How does a small protein grip a greasy patch flanked by negative charges? That is the problem posed by this site on a nucleotidyltransferase domain-containing protein from Bacillota, where a helix displays nonpolar side chains between two acidic ones, beside a strand. Every structure and every effect on binding described here comes from computation, not experiment.

The target: MPEASSDSRKNNSKARNTDLGEPISSLVHILSQVSEIERVILFGSRARGDHEERSDIDLAVDAPNMEIAKWDETCLLMAENSKTLLAIDLIWLQRAPNRLVQRIQSEGVIVFERENQSIH

The starting minibinder, 65 residues long: ESRDERIARVLAGSALRKGLSPDSPRQARIATQFLRLQGFTSAAEAEAHWPKLKPEVVRRYRAAR

Here is the predicted structure of the unmutated complex.
Amino acid sequence: MPEASSDSRKNNSKARNTDLGEPISSLVHILSQVSEIERVILFGSRARGDHEERSDIDLAVDAPNMEIAKWDETCLLMAENSKTLLAIDLIWLQRAPNRLVQRIQSEGVIVFERENQSIH
Amino acid sequence: ESRDERIARVLAGSALRKGLSPDSPRQARIATQFLRLQGFTSAAEAEAHWPKLKPEVVRRYRAAR
Repeated sequence: MPEASSDSRKNNSKARNTDLGEPISSLVHILSQVSEIERVILFGSRARGDHEERSDIDLAVDAPNMEIAKWDETCLLMAENSKTLLAIDLIWLQRAPNRLVQRIQSEGVIVFERENQSIH
Repeated sequence: ESRDERIARVLAGSALRKGLSPDSPRQARIATQFLRLQGFTSAAEAEAHWPKLKPEVVRRYRAAR
């Protein structure tokens, strides 16, 4: 159920993926096209609901089977197709420090999750 | 392959696919955005690093054209 501690819940709701708004919705769409990405998690001030208009966009990528070359391609895809001037912080969860992973798990909102498929 | 060599190869590939010179403003913006996503923690750091990489990116772009 909704948490009582956030007054900006409507603008950055943790309720559903489809209520993200721009530019986050477009960035998530770009990431969703990369088959190795299993989840995308919004974290930081925008996930907590205490962000400002010019706050960074903090996204974590859960991609346990991705290799570094594919991560480079993903970052390039984001750089080539992003329309926002806001700073984007893109974290590959499998390579993040444990402290950061714990923070993401604590405050993050899953904004994309791929249906599981048989893995070869 | 060093970090800078890998980044230069990736950015040259971007320029080739887009059909745009690495000197173009659009490719320069893509390059600095990519560097930020690769762990250069500020726009200023990414922008300062791009000129150091650009000669190798241009060389790779021209060699592959």

On the binder's first helix, R6 and R17 form salt bridges with the target's D72 and E80, respectively. Its second helix lays I30, F34 and L37 across the target's C75, L76, A79 and I88. Each round edits the current lead, the best design so far, beginning with this one.

## Round 1: R6Y, S14D, L37V

Problem: True or false: this variant would outperform the current lead.

Solution: False; it is predicted to do far worse, with no reliable placement on the target. Tyrosine cannot keep the salt bridge to target D72, aspartate brings a like charge toward E80, and valine has less reach toward I88. Any of these could contribute.

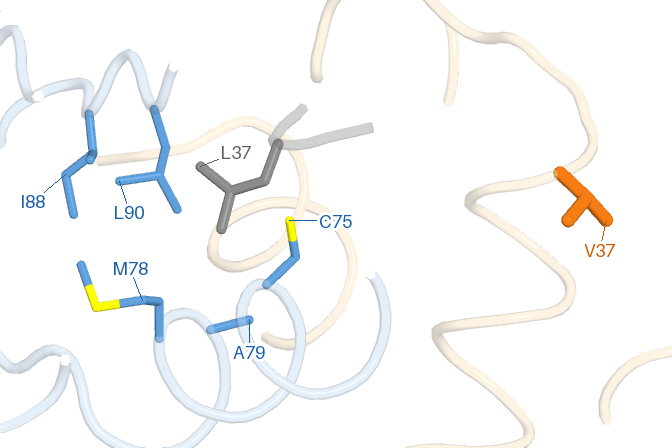
L37V overlaid on the earlier pose, with the old side chain gray, the new one orange, and target residues, including C75 and I88, blue. The close-ups each come from a single predicted structure, whose polar contacts are dashed; a bond that most other predictions lack is treated as absent in the text.

## Round 2: L11W, L37M, Q38L

Problem: Before these edits go on the order sheet, do they hurt binding?

Solution: Yes, predicted binding suffers. The binder sits differently, with W11 against target A79 and M37 touching C75 and L90 while making a backbone hydrogen bond with W71. Binder L38 rests on D72 and C75 but loses glutamine's hydrogen bond, perhaps leaving the acid poorly partnered.

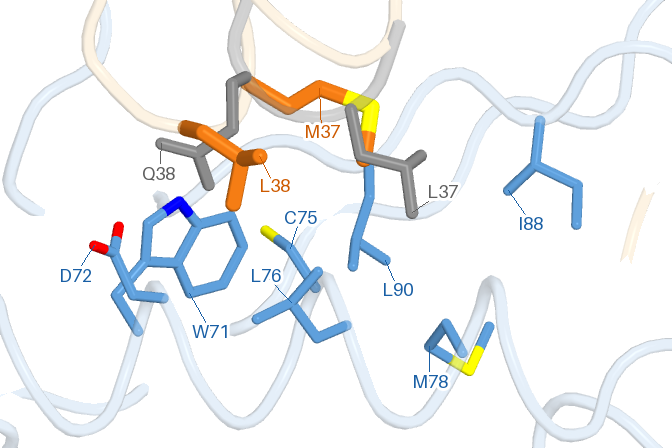
L37M and Q38L beside target W71, D72, C75 and L90.

## Round 3: V10F, I30K, F34D

Problem: Does this variant bind better or worse than the current lead?

Solution: Far worse, by prediction, and no clear binding mode emerges. The original residues cover target C75, L76 and A79. Two new charges probably suit that oily surface badly, and phenylalanine may crowd L76.

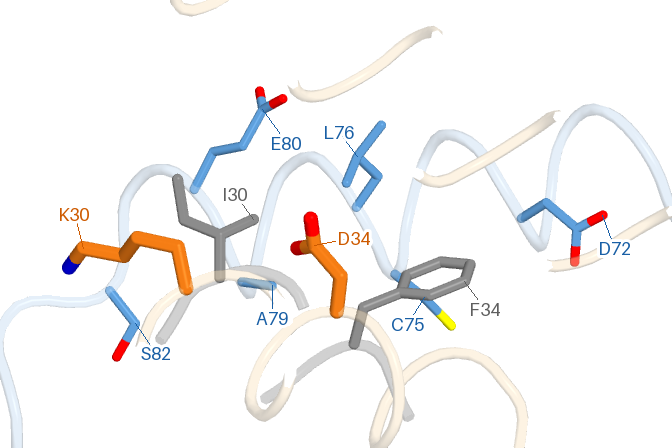
I30K and F34D on the earlier pose, near target C75, L76 and A79.

## Round 4: R17H, F34Y, L37N

Problem: True or false: these edits would strengthen binding.

Solution: False; modelled binding falls steeply and the placement becomes uncertain. Mostly neutral histidine is a poor substitute for arginine opposite target E80. The other edits add polar groups around C75, where burying them is probably costly.

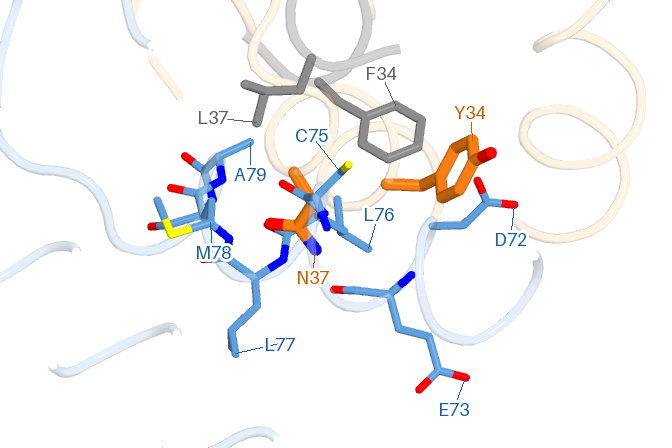
L37N and F34Y on the earlier pose, near target C75, L76 and M78.

## Round 5: R6N, L11Y, F34K

Problem: Would ordering this trio cost us affinity?

Solution: Yes, a large loss is predicted, with no dependable pose. Asparagine gives up the salt bridge to target D72, and tyrosine enlarges a side chain that only grazes L76. Lysine replaces the ring covering C75 and L76 with a charge, a likely mismatch.

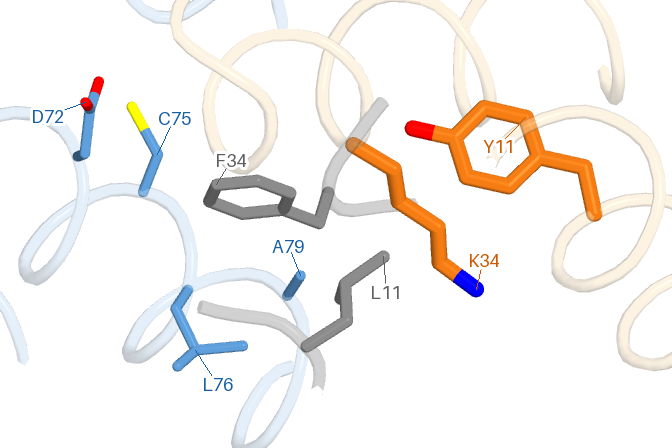
F34K and L11Y with target D72, C75, L76 and A79.

## Round 6: R17S, K18Y, R36L

Problem: Is this combination a step up or down?

Solution: A long step down in computed binding, leaving the pose unresolved. The binder loses both positive residues beside target E80, a plausible cause, although the arginine resting on A87 changes too.

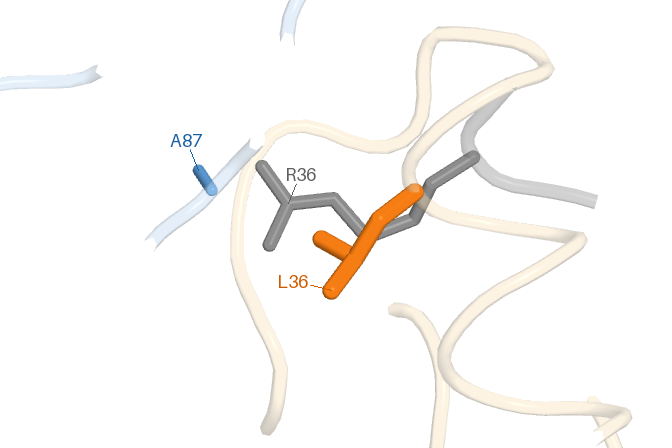
R36L beside target A87.

## Round 7: L11S, F34V, L37H

Problem: True or false: this variant would beat the current lead.

Solution: False; it is expected to underperform. In an altered pose, binder H37 meets target C75, D89 and L90 and hydrogen-bonds to the L90 backbone. But S11 has no lasting contact and V34 only brushes L76 and A79, so lost nonpolar packing may outweigh the new bond.

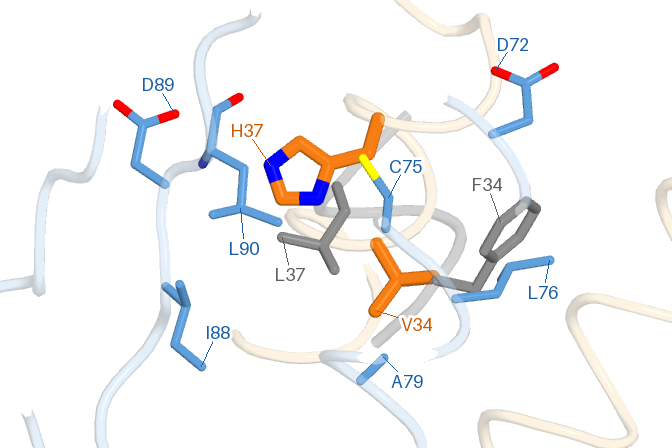
L37H and F34V with target C75, L76, D89 and L90.

## Round 8: R6Q, F34I, L37K

Problem: Do these edits hurt binding?

Solution: Yes, badly in the prediction, which finds no convincing arrangement. Glutamine removes the charge paired with target D72, isoleucine offers less surface to L76, and lysine brings a charge toward C75 and I88. Their individual effects cannot be separated.

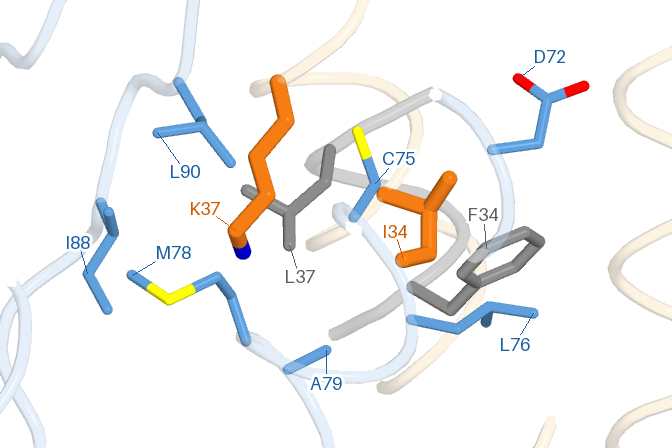
L37K and F34I with target C75, L76 and I88.

## Round 9: I30S

Problem: Does I30S bind better or worse than the current lead?

Solution: Far worse; predicted binding drops and the pose is uncertain. Isoleucine lies against target A79 and E80, and small, polar serine probably cannot supply that packing.

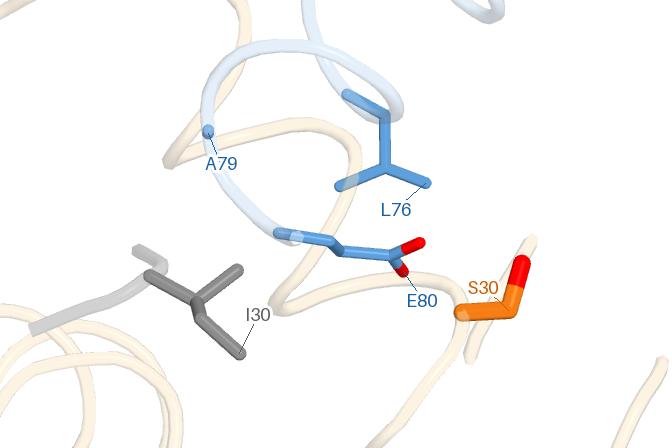
I30S on the earlier pose, near target L76, A79 and E80.

## Round 10: I30F

Problem: True or false: phenylalanine here would outperform isoleucine.

Solution: False; modelled binding is weaker. The ring keeps target A79 and E80 and adds L76, while binder R6, V10 and L37 also gain contacts. However, R17 loses its salt bridge to target E80 and R36 leaves A87, suggesting that extra bulk disturbs the fit.

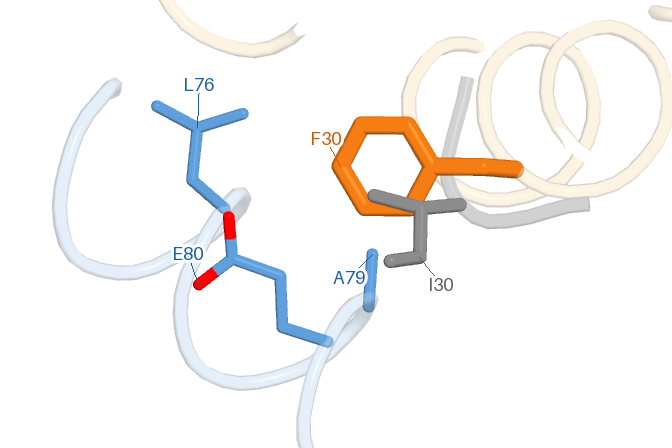
I30F with target L76, A79 and E80.

## Round 11: R17N

Problem: Before we order R17N, does it harm binding?

Solution: Yes, predicted binding suffers greatly, and no trustworthy pose remains. Short, neutral asparagine cannot reproduce arginine's salt bridge to target E80, which points to that pair as an anchor.

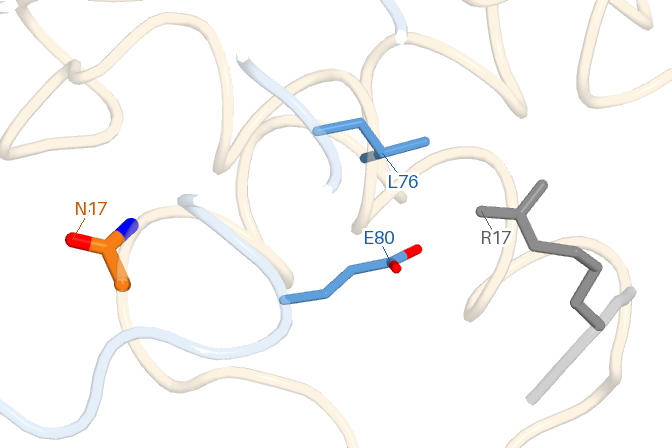
R17N on the earlier pose, near target L76 and E80.

## Round 12: S14V

Problem: Does S14V tighten or loosen binding?

Solution: It is predicted to loosen it considerably. Valine still touches target L76 but lacks the hydroxyl that hydrogen-bonds to E80, and binder I30 loses its E80 contact too. Serine seems suited to this boundary between oily and charged surfaces.

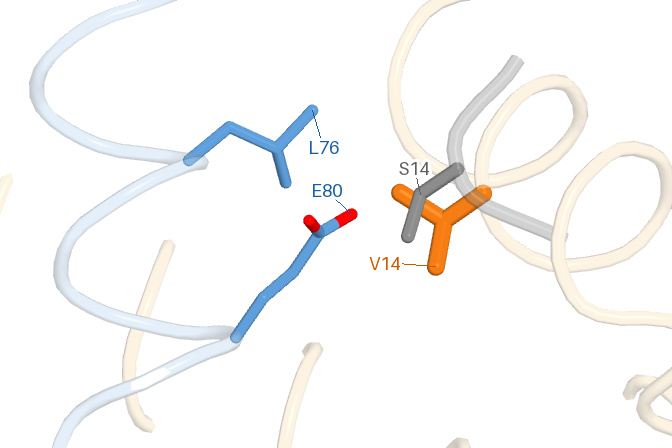
S14V with target L76 and E80.

## Round 13: K18E

Problem: True or false: K18E would improve on the current lead.

Solution: False; computed binding is much poorer, with no settled placement. Lysine lies against target E80 without a salt bridge, but reversing its charge probably creates repulsion there.

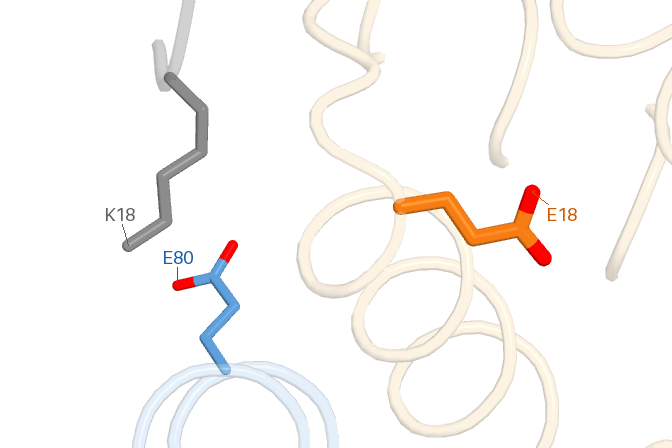
K18E on the earlier pose, near target E80.

## Round 14: R6M, R17Q, I30S

Problem: Would these edits set binding back?

Solution: Yes, severely in the prediction, which cannot place the binder reliably. The arginines bridging to target D72 and E80 both go, and I30S, already damaging alone, shrinks the side chain over A79.

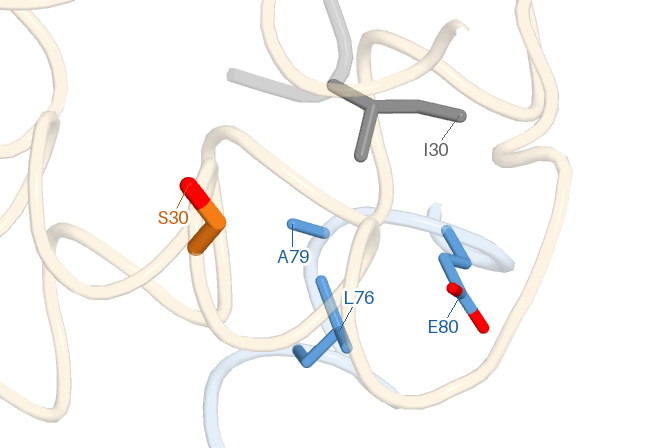
I30S overlaid on the earlier pose beside target L76, A79 and E80.

## Round 15: T41R

Problem: Does T41R bind better or worse than the current lead?

Solution: Better; predicted binding improves, and T41R is carried forward. Neither threonine nor arginine at this binder loop position touches the target consistently, and binder Q38 loses its hydrogen bond to D72. The contacts do not explain the gain, though longer-range attraction to the acidic site is possible.

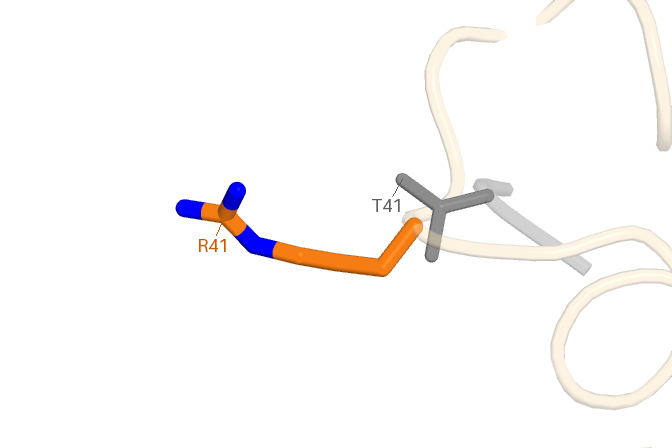
T41R, with no target residue close enough to draw.

## Round 16: R6L, V10L, R36M

Problem: True or false: adding these edits would outperform the current lead.

Solution: True; predicted binding improves, and all three join T41R. Binder L6 gives up the salt bridge and only grazes target D72, L10 just brushes D72 and L76, and M36 lets go of A87. Meanwhile, binder L37 gains M78 and A79, and Q38 recovers its hydrogen bond to D72. The second helix may seat better, though no single edit can take the credit.

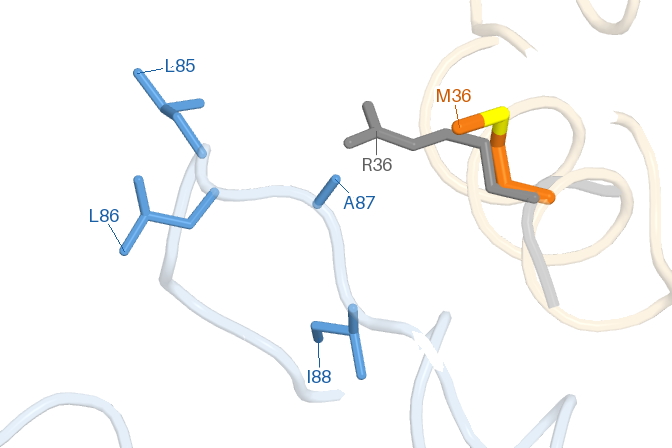
R36M with target L85, L86, A87 and I88.

## Round 17: S21D, P25E, M36R

Problem: Before this set is ordered, does it hurt binding?

Solution: Yes, expected binding drops sharply, with no well-defined pose. None of the replaced residues holds a steady contact, so contacts offer little explanation. The added acids might be unwelcome near an acidic site, or the restored arginine might be responsible.

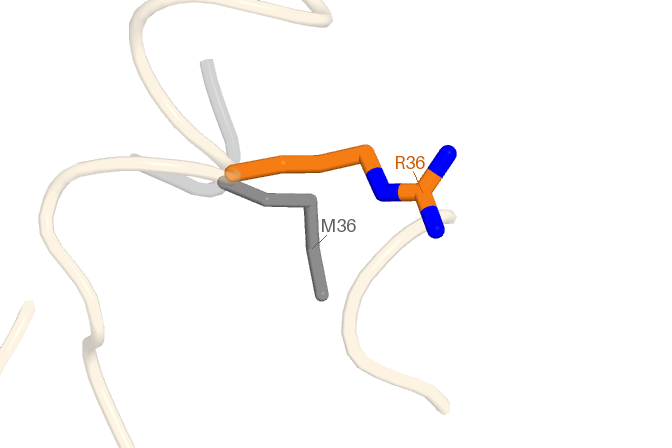
M36R, with no target residue near enough to show.

## Round 18: M36R

Problem: Is M36R alone better or worse than the current lead?

Solution: Far worse in predicted binding, again without a reliable pose, so methionine stays. This edit could account for the previous round's loss. Yet M36 has no persistent contact, and earlier leads tolerate arginine against target A87. The preference apparently depends on the accompanying edits, for reasons the contacts do not reveal.

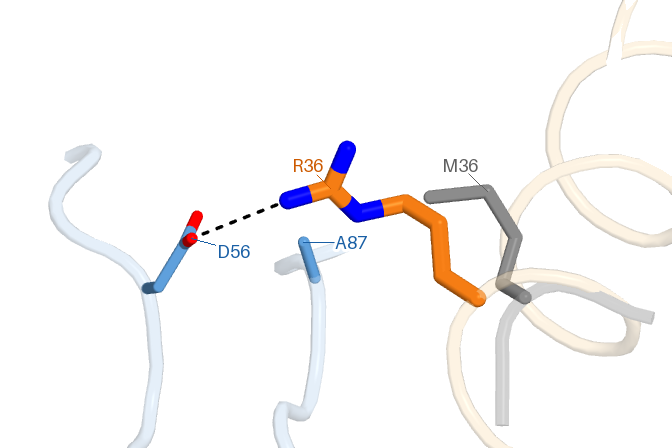
M36R with target D56 and A87.

## What this target wants

The best design comes from round 16 and carries R6L, V10L, R36M and T41R. It is predicted to bind far better than the start, with a confidently modelled interface.

Its sequence: ESRDELIARLLAGSALRKGLSPDSPRQARIATQFLMLQGFRSAAEAEAHWPKLKPEVVRRYRAAR

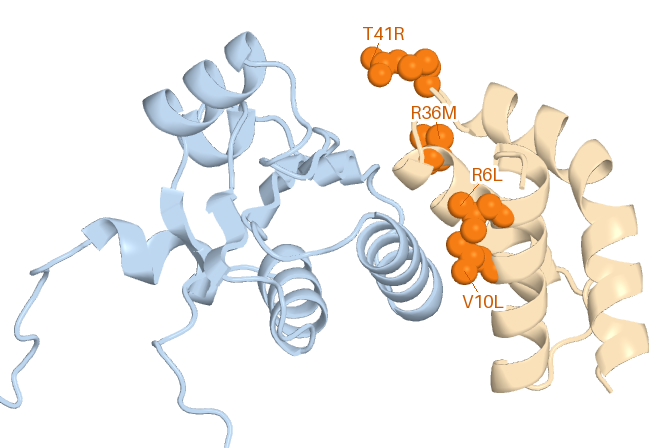
The final complex, with the target pale blue, the binder pale orange and side chains that differ from the start as orange spheres.

The predictions favor a polar cluster around target E80: a small hydrogen-bond donor at binder S14, a long positive side chain at R17, and lysine rather than an acid at K18. Target D72 appears less demanding, since the final design keeps the hydrogen bond from Q38 but does without the salt bridge.

Between the acids, they favor well-fitted nonpolar residues: binder I30 on target A79, F34 on C75 and L76, and L37 reaching across C75, M78 and A79 to I88 and L90. Avoid both serine and a bulky ring at position 30. Polar or smaller replacements at 34 and 37 also look unpromising, though that evidence comes only from combined edits. Outside the steady contacts, the predictions favor arginine at 41 and, alongside L6 and L10, methionine rather than arginine at 36.